# Interface mutations in an antibody Fv designed against RsfS

Target, the bacterial ribosomal silencing factor RsfS: MFLNENSLVIAKIAAAAAEDKKAKDTVILNLSKLTLIADYFVITSGDSEPQLKAISNFIMRKLKENKIRLLHYEGKPETGWILLDYGNVIVHIFSKEKRDFYDLEYIWQEAKKIRLLKRKKILKEGKQ

Starting Fv: VH: EVTLKESGPALVKPTQTLTLTCTFSGFSLGVGSLIQGWIRQPPGKALEWLANINYGDAKEYNPSLKNRLTISKDTSKNQVVLTMTNMDPVDTATYYCARESPEGINVWGQGTMVTVSS VL: DIQMTQSPSSLSASVGDRVTITCLASEDISKDLAWYQQKPGKAPKLLIYAAKLLESGVPSRFSGSGSGTDYTLTISSLQPEDFATYYCQQSRKLPFTFGGGTKVEIK

Here is the predicted structure of the unmutated complex.
Amino acid sequence: MFLNENSLVIAKIAAAAAEDKKAKDTVILNLSKLTLIADYFVITSGDSEPQLKAISNFIMRKLKENKIRLLHYEGKPETGWILLDYGNVIVHIFSKEKRDFYDLEYIWQEAKKIRLLKRKKILKEGKQ
Amino acid sequence: EVTLKESGPALVKPTQTLTLTCTFSGFSLGVGSLIQGWIRQPPGKALEWLANINYGDAKEYNPSLKNRLTISKDTSKNQVVLTMTNMDPVDTATYYCARESPEGINVWGQGTMVTVSS
Amino acid sequence: DIQMTQSPSSLSASVGDRVTITCLASEDISKDLAWYQQKPGKAPKLLIYAAKLLESGVPSRFSGSGSGTDYTLTISSLQPEDFATYYCQQSRKLPFTFGGGTKVEIK
Repeated sequence: MFLNENSLVIAKIAAAAAEDKKAKDTVILNLSKLTLIADYFVITSGDSEPQLKAISNFIMRKLKENKIRLLHYEGKPETGWILLDYGNVIVHIFSKEKRDFYDLEYIWQEAKKIRLLKRKKILKEGKQ
Repeated sequence: EVTLKESGPALVKPTQTLTLTCTFSGFSLGVGSLIQGWIRQPPGKALEWLANINYGDAKEYNPSLKNRLTISKDTSKNQVVLTMTNMDPVDTATYYCARESPEGINVWGQGTMVTVSS
Repeated sequence: DIQMTQSPSSLSASVGDRVTITCLASEDISKDLAWYQQKPGKAPKLLIYAAKLLESGVPSRFSGSGSGTDYTLTISSLQPEDFATYYCQQSRKLPFTFGGGTKVEIK
């Protein structure tokens, strides 16, 4: 499938997997109207090298279970930036320092953010 | 795999503006072209980082040269362009296009020698 | 700017020797350090990133170590193809500065 809806499903699986490994500040950016390099970025962070490894491994496991093939892997936990290329979806797993340094969210501030269901649920419960 | 190739003049006169173009190609352009930059090396001297640009058009310059440098991209041509104004003989160097990645600068062009003289 | 002081500026060694090159940063760079090898007329080649991780295809005789401000590149048994100039580079803060280089020559 080549539709944007399939790419959004991939992004949401990756984001949920990151949250399951207690990743911090997970966001999905919709880039499909801004650039041809990808439809979505998934950006998240971890507090330690072992956590960055755990987040990346779990994302890769969950997407493999859904028969989504990883095209390219770059970085290591030690660099503070791991990049998982799923074609139209790019997953960025950062240390806090490297997330602030590269600041992809500011660079792509015109991108629409896709809110996680877990975030919406928490906000809803706080208002009710 | 990403490859990079520099193009531009081999000879420039003092005070002229140098324009260099880096053309990149490869099947993983989304990953391979996130951050691209320029580094120069005068003959027999150390490497000097000049500038970089990312997909979001964010630009960073070496502060010692920022008044003379402009970096831009043309995504339709897979190109990054560097201009350097007011060239001087001390700017004679090999200019490299480079790709920055989570694993450092892991892809370099072969370099283009620019000589600045009358 | 973070200054990178590389030493020695040159050295002579024989095939089989152990070679150590040092790189000192003017402030803590938290292992955001790379080592490059450059042969005459060629572009630099990445050897080591994150202070200690080998780039793919780099022989295991190359190793990196260090933390904070002090970093080293070691070649455990120098080979004929290792005669080159070596550069360190920090990627902690812009501008990404390079060391002055270490030329490794045959004795």

All structures and outcomes here are computed estimates of the interface, and none has been tested by experiment. Binder residues carry the prefix H: (heavy chain) or L: (light chain), and target residues have none. Numbering is sequential along each chain and follows no antibody scheme.

The site spans a strand surface (F41, H72, E74, W81, L83, D85, I90, H92), an adjoining stretch from G75 to T79, and a helical region (E97, K98, F101, Y102, L104, I107), with I37 and W108 in loops. In the starting design, CDR-H1 lies on the strands, CDR-H2 meets I107 and W108, and CDR-H3 reaches E74, G75 and K76. The light chain touches K76, E78, T79 and the helix around F101. Each trial is made from, and compared with, the best design so far, called the template.

## CDR-H3, CDR-H2 and their light-chain neighbours

Trial 1 combines R to N at position H:99, P to T at position H:102 and Y to D at position L:49, and ranks far worse. In the template, H:R99 forms a salt bridge with E74, H:P102 fits against E74, G75 and W81 while its backbone hydrogen-bonds to T79, and the framework residue L:Y49 rests on K76 and T79. The variant cannot be placed reliably, so the loss cannot be traced to any one of these.

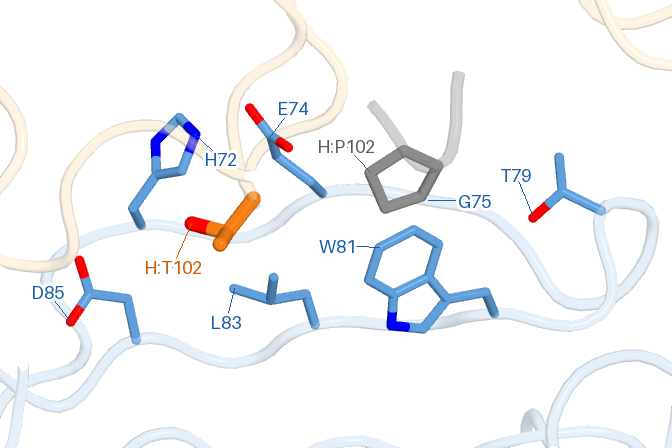
P to T at position H:102, superposed on the template pose near E74, G75, T79 and W81, with the old side chain gray, the new one orange and target residues blue. Dashes in these pictures mark polar contacts in a single prediction; a bond that most other predictions lack is treated as absent in the text.

Trial 2 makes G to Q at position H:30, Y to R at position H:55 and E to D at position H:100. Computed binding goes down sharply. H:G30 and H:E100 only graze I37 and Y102, respectively, whereas H:Y55 in CDR-H2 lies against W108. Exchanging that aromatic contact for a charge is a plausible cost, but the mutation is not isolated and the new contacts are uncertain.

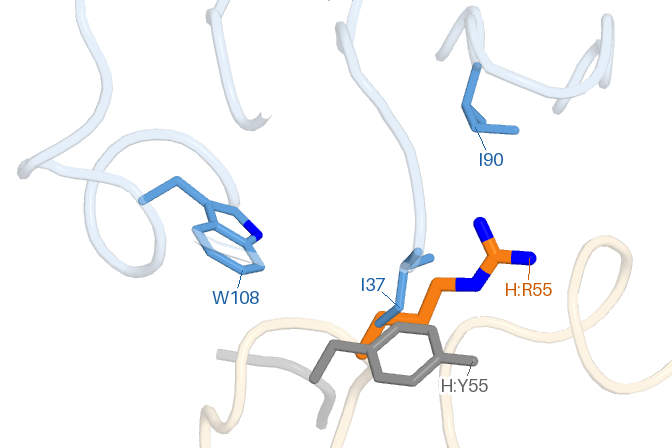
Y to R at position H:55, with target residues I37, I90 and W108.

Trial 3 introduces Y to H at position H:55, G to L at position H:56, R to S at position L:92 and L to E at position L:94, giving a much poorer predicted binder. The set shrinks the ring beside W108, adds bulk near I107, removes the salt-bridge partner of E97 and puts an acid where leucine brushes F101. Any of these could matter, and no dependable arrangement of the complex emerges to distinguish them.

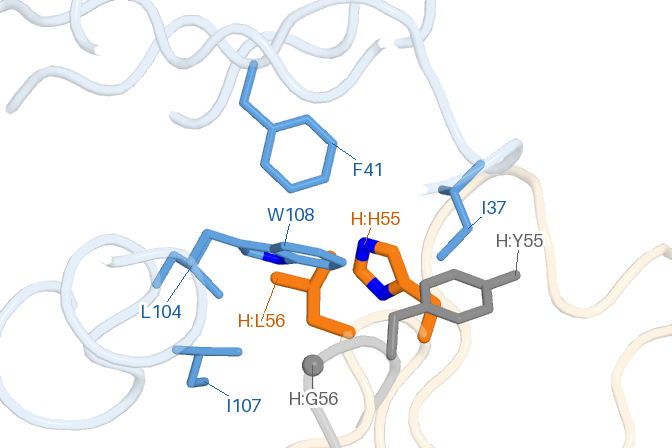
Y to H at position H:55 and G to L at position H:56, with target residues I37, F41, L104, I107 and W108.

Trial 4 carries Y to V at position H:55, S to N at position H:101, Y to D at position L:49 and L to E at position L:53. It comes out far behind in the prediction. The tyrosines that meet W108 and K76 are both removed, as is the leucine lying along K76 and E78; H:S101 has little contact to lose. The new acids might be repelled by E78, although the variant's placement is too uncertain to show this.

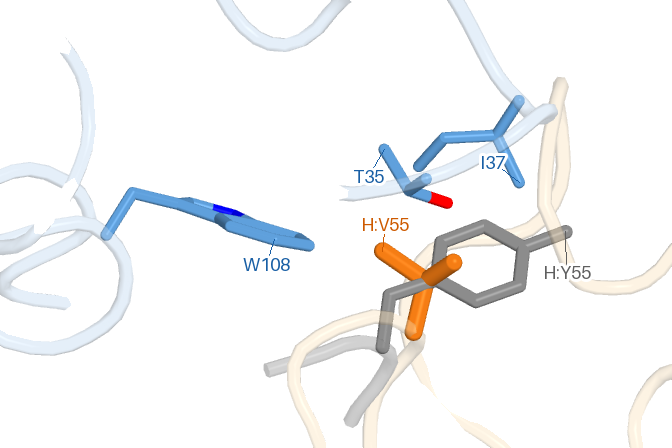
Y to V at position H:55, superposed on the template pose near target residues T35, I37 and W108.

Trial 5 makes R to N at position H:99 alone, and ranks worse. Asparagine is short and neutral, so it cannot reproduce the salt bridge from CDR-H3 to E74. That loss is the likely cause, though the model settles on no clear complex. The drop is smaller than in trial 1, suggesting that the other mutations there add a cost of their own.

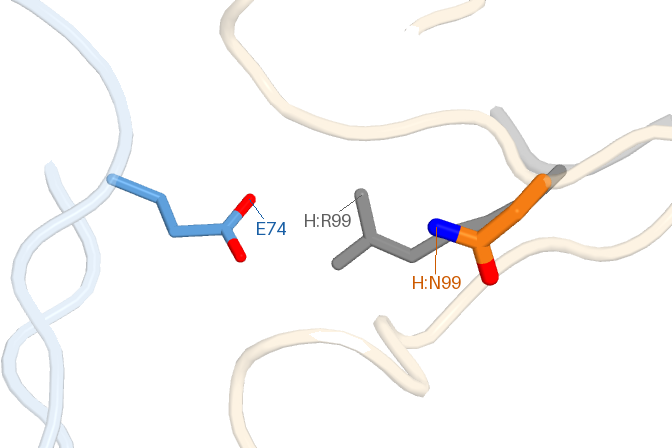
R to N at position H:99, with target residue E74.

Trial 6 joins V to Y at position H:31, L to I at position H:34, D to Y at position L:32 and Y to E at position L:49. The variant is much less likely to bind, by the model. In the template, H:V31 sits on L83 and D85, H:L34 on W81, and L:D32 pairs with K98. The set reshapes the side chains facing the strands, removes that charge pair and again takes the ring from L:49. Without a trustworthy structure, these effects cannot be separated.

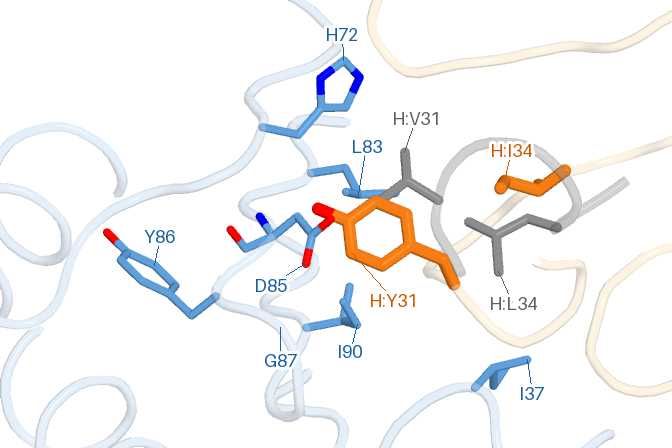
V to Y at position H:31 and L to I at position H:34, superposed on the template pose near I37, H72, L83, D85 and I90.

Trial 7, with P to I at position H:102, Y to E at position L:49 and L to D at position L:53, ranks far worse. Losing proline may loosen CDR-H3 where it meets G75 and W81, and acids again replace the side chains that cover K76, E78 and T79. Both explanations rest on the template's contacts, since the variant's orientation is unresolved.

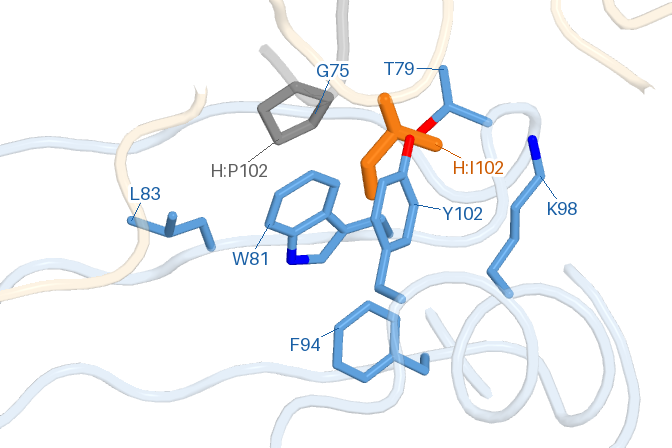
P to I at position H:102, superposed on the template pose near target residues G75, T79, W81 and Y102.

## CDR-H2 beside I107 and W108

Trial 8 makes D to I at position H:57, and computed binding goes up greatly. The aspartate has no lasting contact with the target, whereas isoleucine lies against I107 and W108; elsewhere, H:L34 gains contact with I37. The likely benefit is that a branched hydrocarbon covers a nonpolar patch where a carboxylate would be costly to bury. This variant becomes the template.

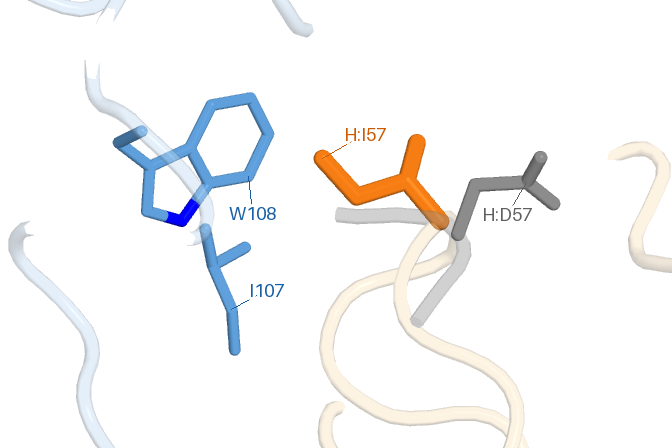
D to I at position H:57, with target residues I107 and W108.

## The heavy-chain loops around the strand surface

Trial 9 changes E to T at position H:103 and ranks about the same. The glutamate forms a salt bridge with K76 and a hydrogen bond to the G75 backbone, while threonine keeps only the close fit against G75. Those polar interactions apparently add little overall, perhaps because water competes for them. The template is retained.

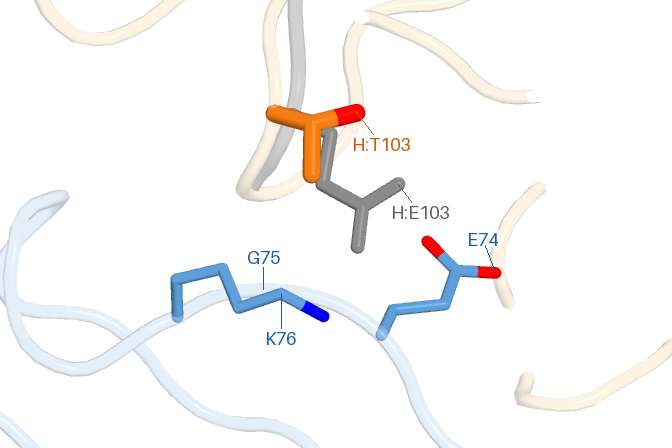
E to T at position H:103, with target residues E74, G75 and K76.

Trial 10, V to I at position H:31, leaves computed binding essentially unchanged. In the template the valine touches L83, D85 and I90. Isoleucine keeps L83 and D85, gives up I90 and reaches H72 and E74, which looks like an even exchange. The template stays as it is.

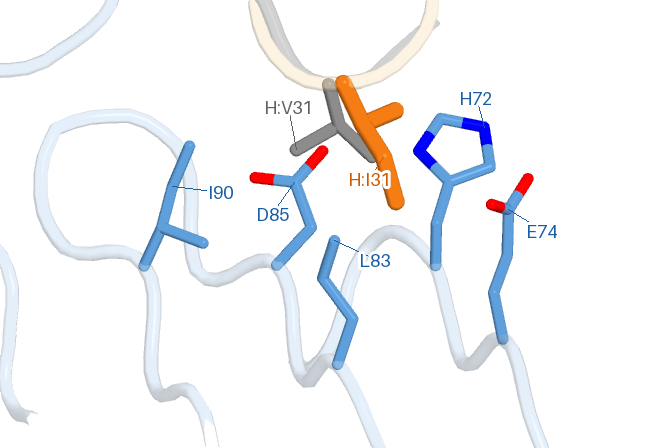
V to I at position H:31, with target residues H72, E74, L83, D85 and I90.

Trial 11 combines G to R at position H:30, V to I at position H:31 and E to T at position H:103, and is a better predicted binder. Where glycine hardly reaches I37, H:R30 forms a salt bridge with D85. H:I31 now rests on H72, and H:T103 on G75. Because the latter two mutations are neutral singly, the new charge pair is a reasonable explanation, but arginine is not tested alone and the effect may be joint. All three pass into the template.

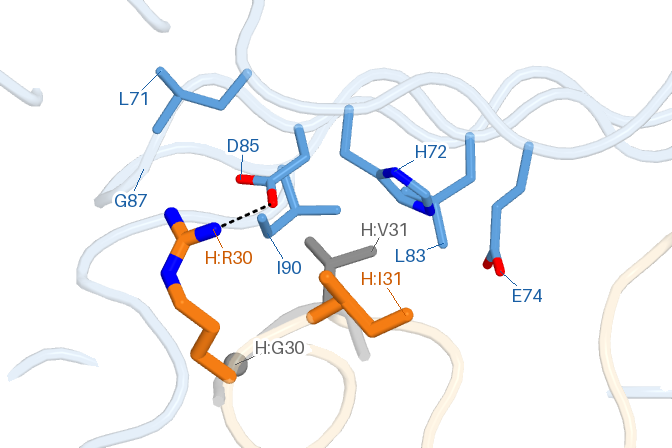
G to R at position H:30 and V to I at position H:31, with target residues H72, E74, L83, D85 and I90.

Trial 12 makes R to G at position H:30, S to G at position H:33, N to L at position H:54 and E to H at position H:60. It comes out ahead in the prediction and becomes the template. The salt bridge to D85 disappears, so it is evidently dispensable in this setting, and positions H:33 and H:60 have no persistent target contact before or after. H:N54 only skims I107, but H:L54 nestles among Y102, L104 and I107.

Nearby contacts shift as well. H:L34 gains W81 and L83, and H:Y55 leaves I107 and hydrogen-bonds to H92, while H:I35 and H:E100 lose their interactions with Y102. Nonpolar burial by H:L54 is the most direct interpretation, although the glycines may also reshape CDR-H1, and no variant separates these effects.

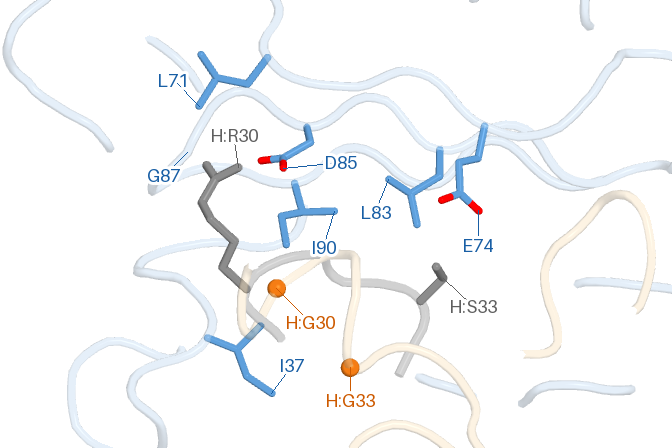
R to G at position H:30 and S to G at position H:33, with target residues I37, L83, D85 and I90.

## The light-chain framework and CDR-H1

Trial 13 makes Y to E at position L:49 alone, and the result is a far poorer predicted binder. Glutamate gains a salt bridge with K76, but the tyrosine's packing against K76 and T79 is gone, and L:A50 loses contact with E78. A broad ring appears to suit this surface much better than a complementary charge. The acids at L:49 may therefore contribute to the losses in trials 1, 4, 6 and 7. The template keeps tyrosine.

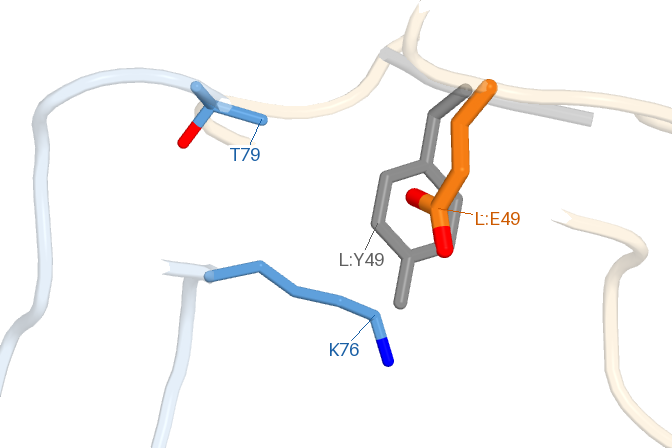
Y to E at position L:49, with target residues K76 and T79.

Trial 14 changes I to W at position H:35 and ranks worse. Tryptophan preserves the contact with W81 and extends to Y102, but H:L54 loses Y102 and H:I31 loses H72. The large indole seems to win its contact by displacing its neighbours, and it is not carried forward.

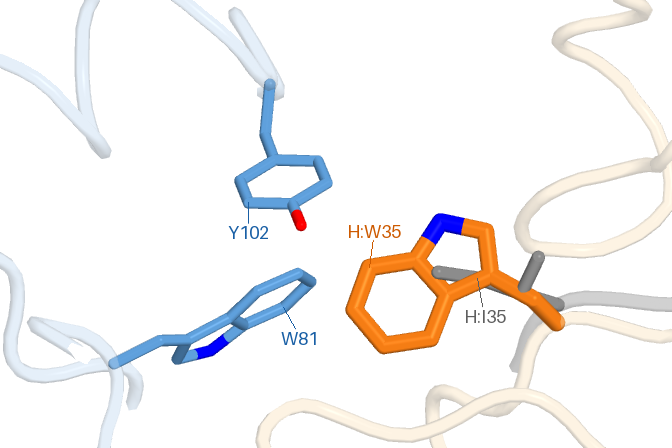
I to W at position H:35, with target residues W81 and Y102.

Trial 15, L to K at position H:29, comes out level in the prediction. Leucine makes only glancing contact with I37, whereas lysine hydrogen-bonds to N88, and H:S28 gains a hydrogen bond to D85. These bonds may do little more than replace bonds to water. The template is unchanged.

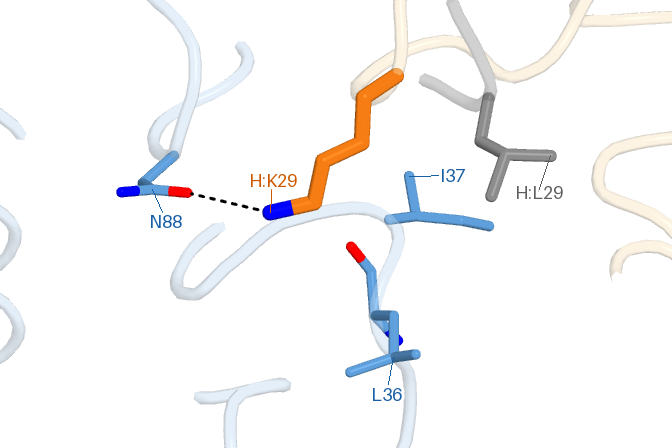
L to K at position H:29, with target residues L36, I37 and N88.

## The interface as a whole

The best design is that of trial 12, which ranks far better than the start. It differs by H:I31, H:G33, H:L54, H:I57, H:H60 and H:T103, retains the original light chain, and has a confidently predicted interface.

Its sequence: VH: EVTLKESGPALVKPTQTLTLTCTFSGFSLGIGGLIQGWIRQPPGKALEWLANILYGIAKHYNPSLKNRLTISKDTSKNQVVLTMTNMDPVDTATYYCARESPTGINVWGQGTMVTVSS VL: DIQMTQSPSSLSASVGDRVTITCLASEDISKDLAWYQQKPGKAPKLLIYAAKLLESGVPSRFSGSGSGTDYTLTISSLQPEDFATYYCQQSRKLPFTFGGGTKVEIK

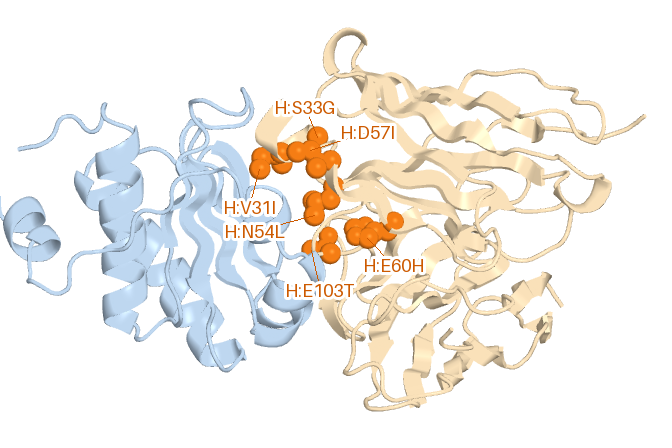
The final complex, with the target pale blue, the binder pale orange and side chains that differ from the start as orange spheres.

The predictions favor nonpolar coverage of Y102, L104, I107 and W108 by CDR-H2. Isoleucine at H:57 has the clearest support, while leucine at H:54 and tyrosine at H:55 are supported only by combined trials; the tyrosine finally lies among I37, F41, H92 and L104. Over H72, W81 and L83, they favor medium aliphatic side chains at H:31, H:34 and H:35, alongside an arginine at H:99 for E74. K76 and T79 are best served by the ring of L:Y49. The best design also keeps H:P102 against G75 and W81, L:L53 along K76 and E78, L:D32 paired with K98, and L:L94 and L:F96 on F101, though none of these is tested singly.

The predictions disfavor an acid at L:49 or H:57, tryptophan at H:35 and loss of the charge at H:99. Polar contacts from H:29, H:30 and H:103 appear optional, and a new salt bridge is a poor reason to give up existing packing on this target.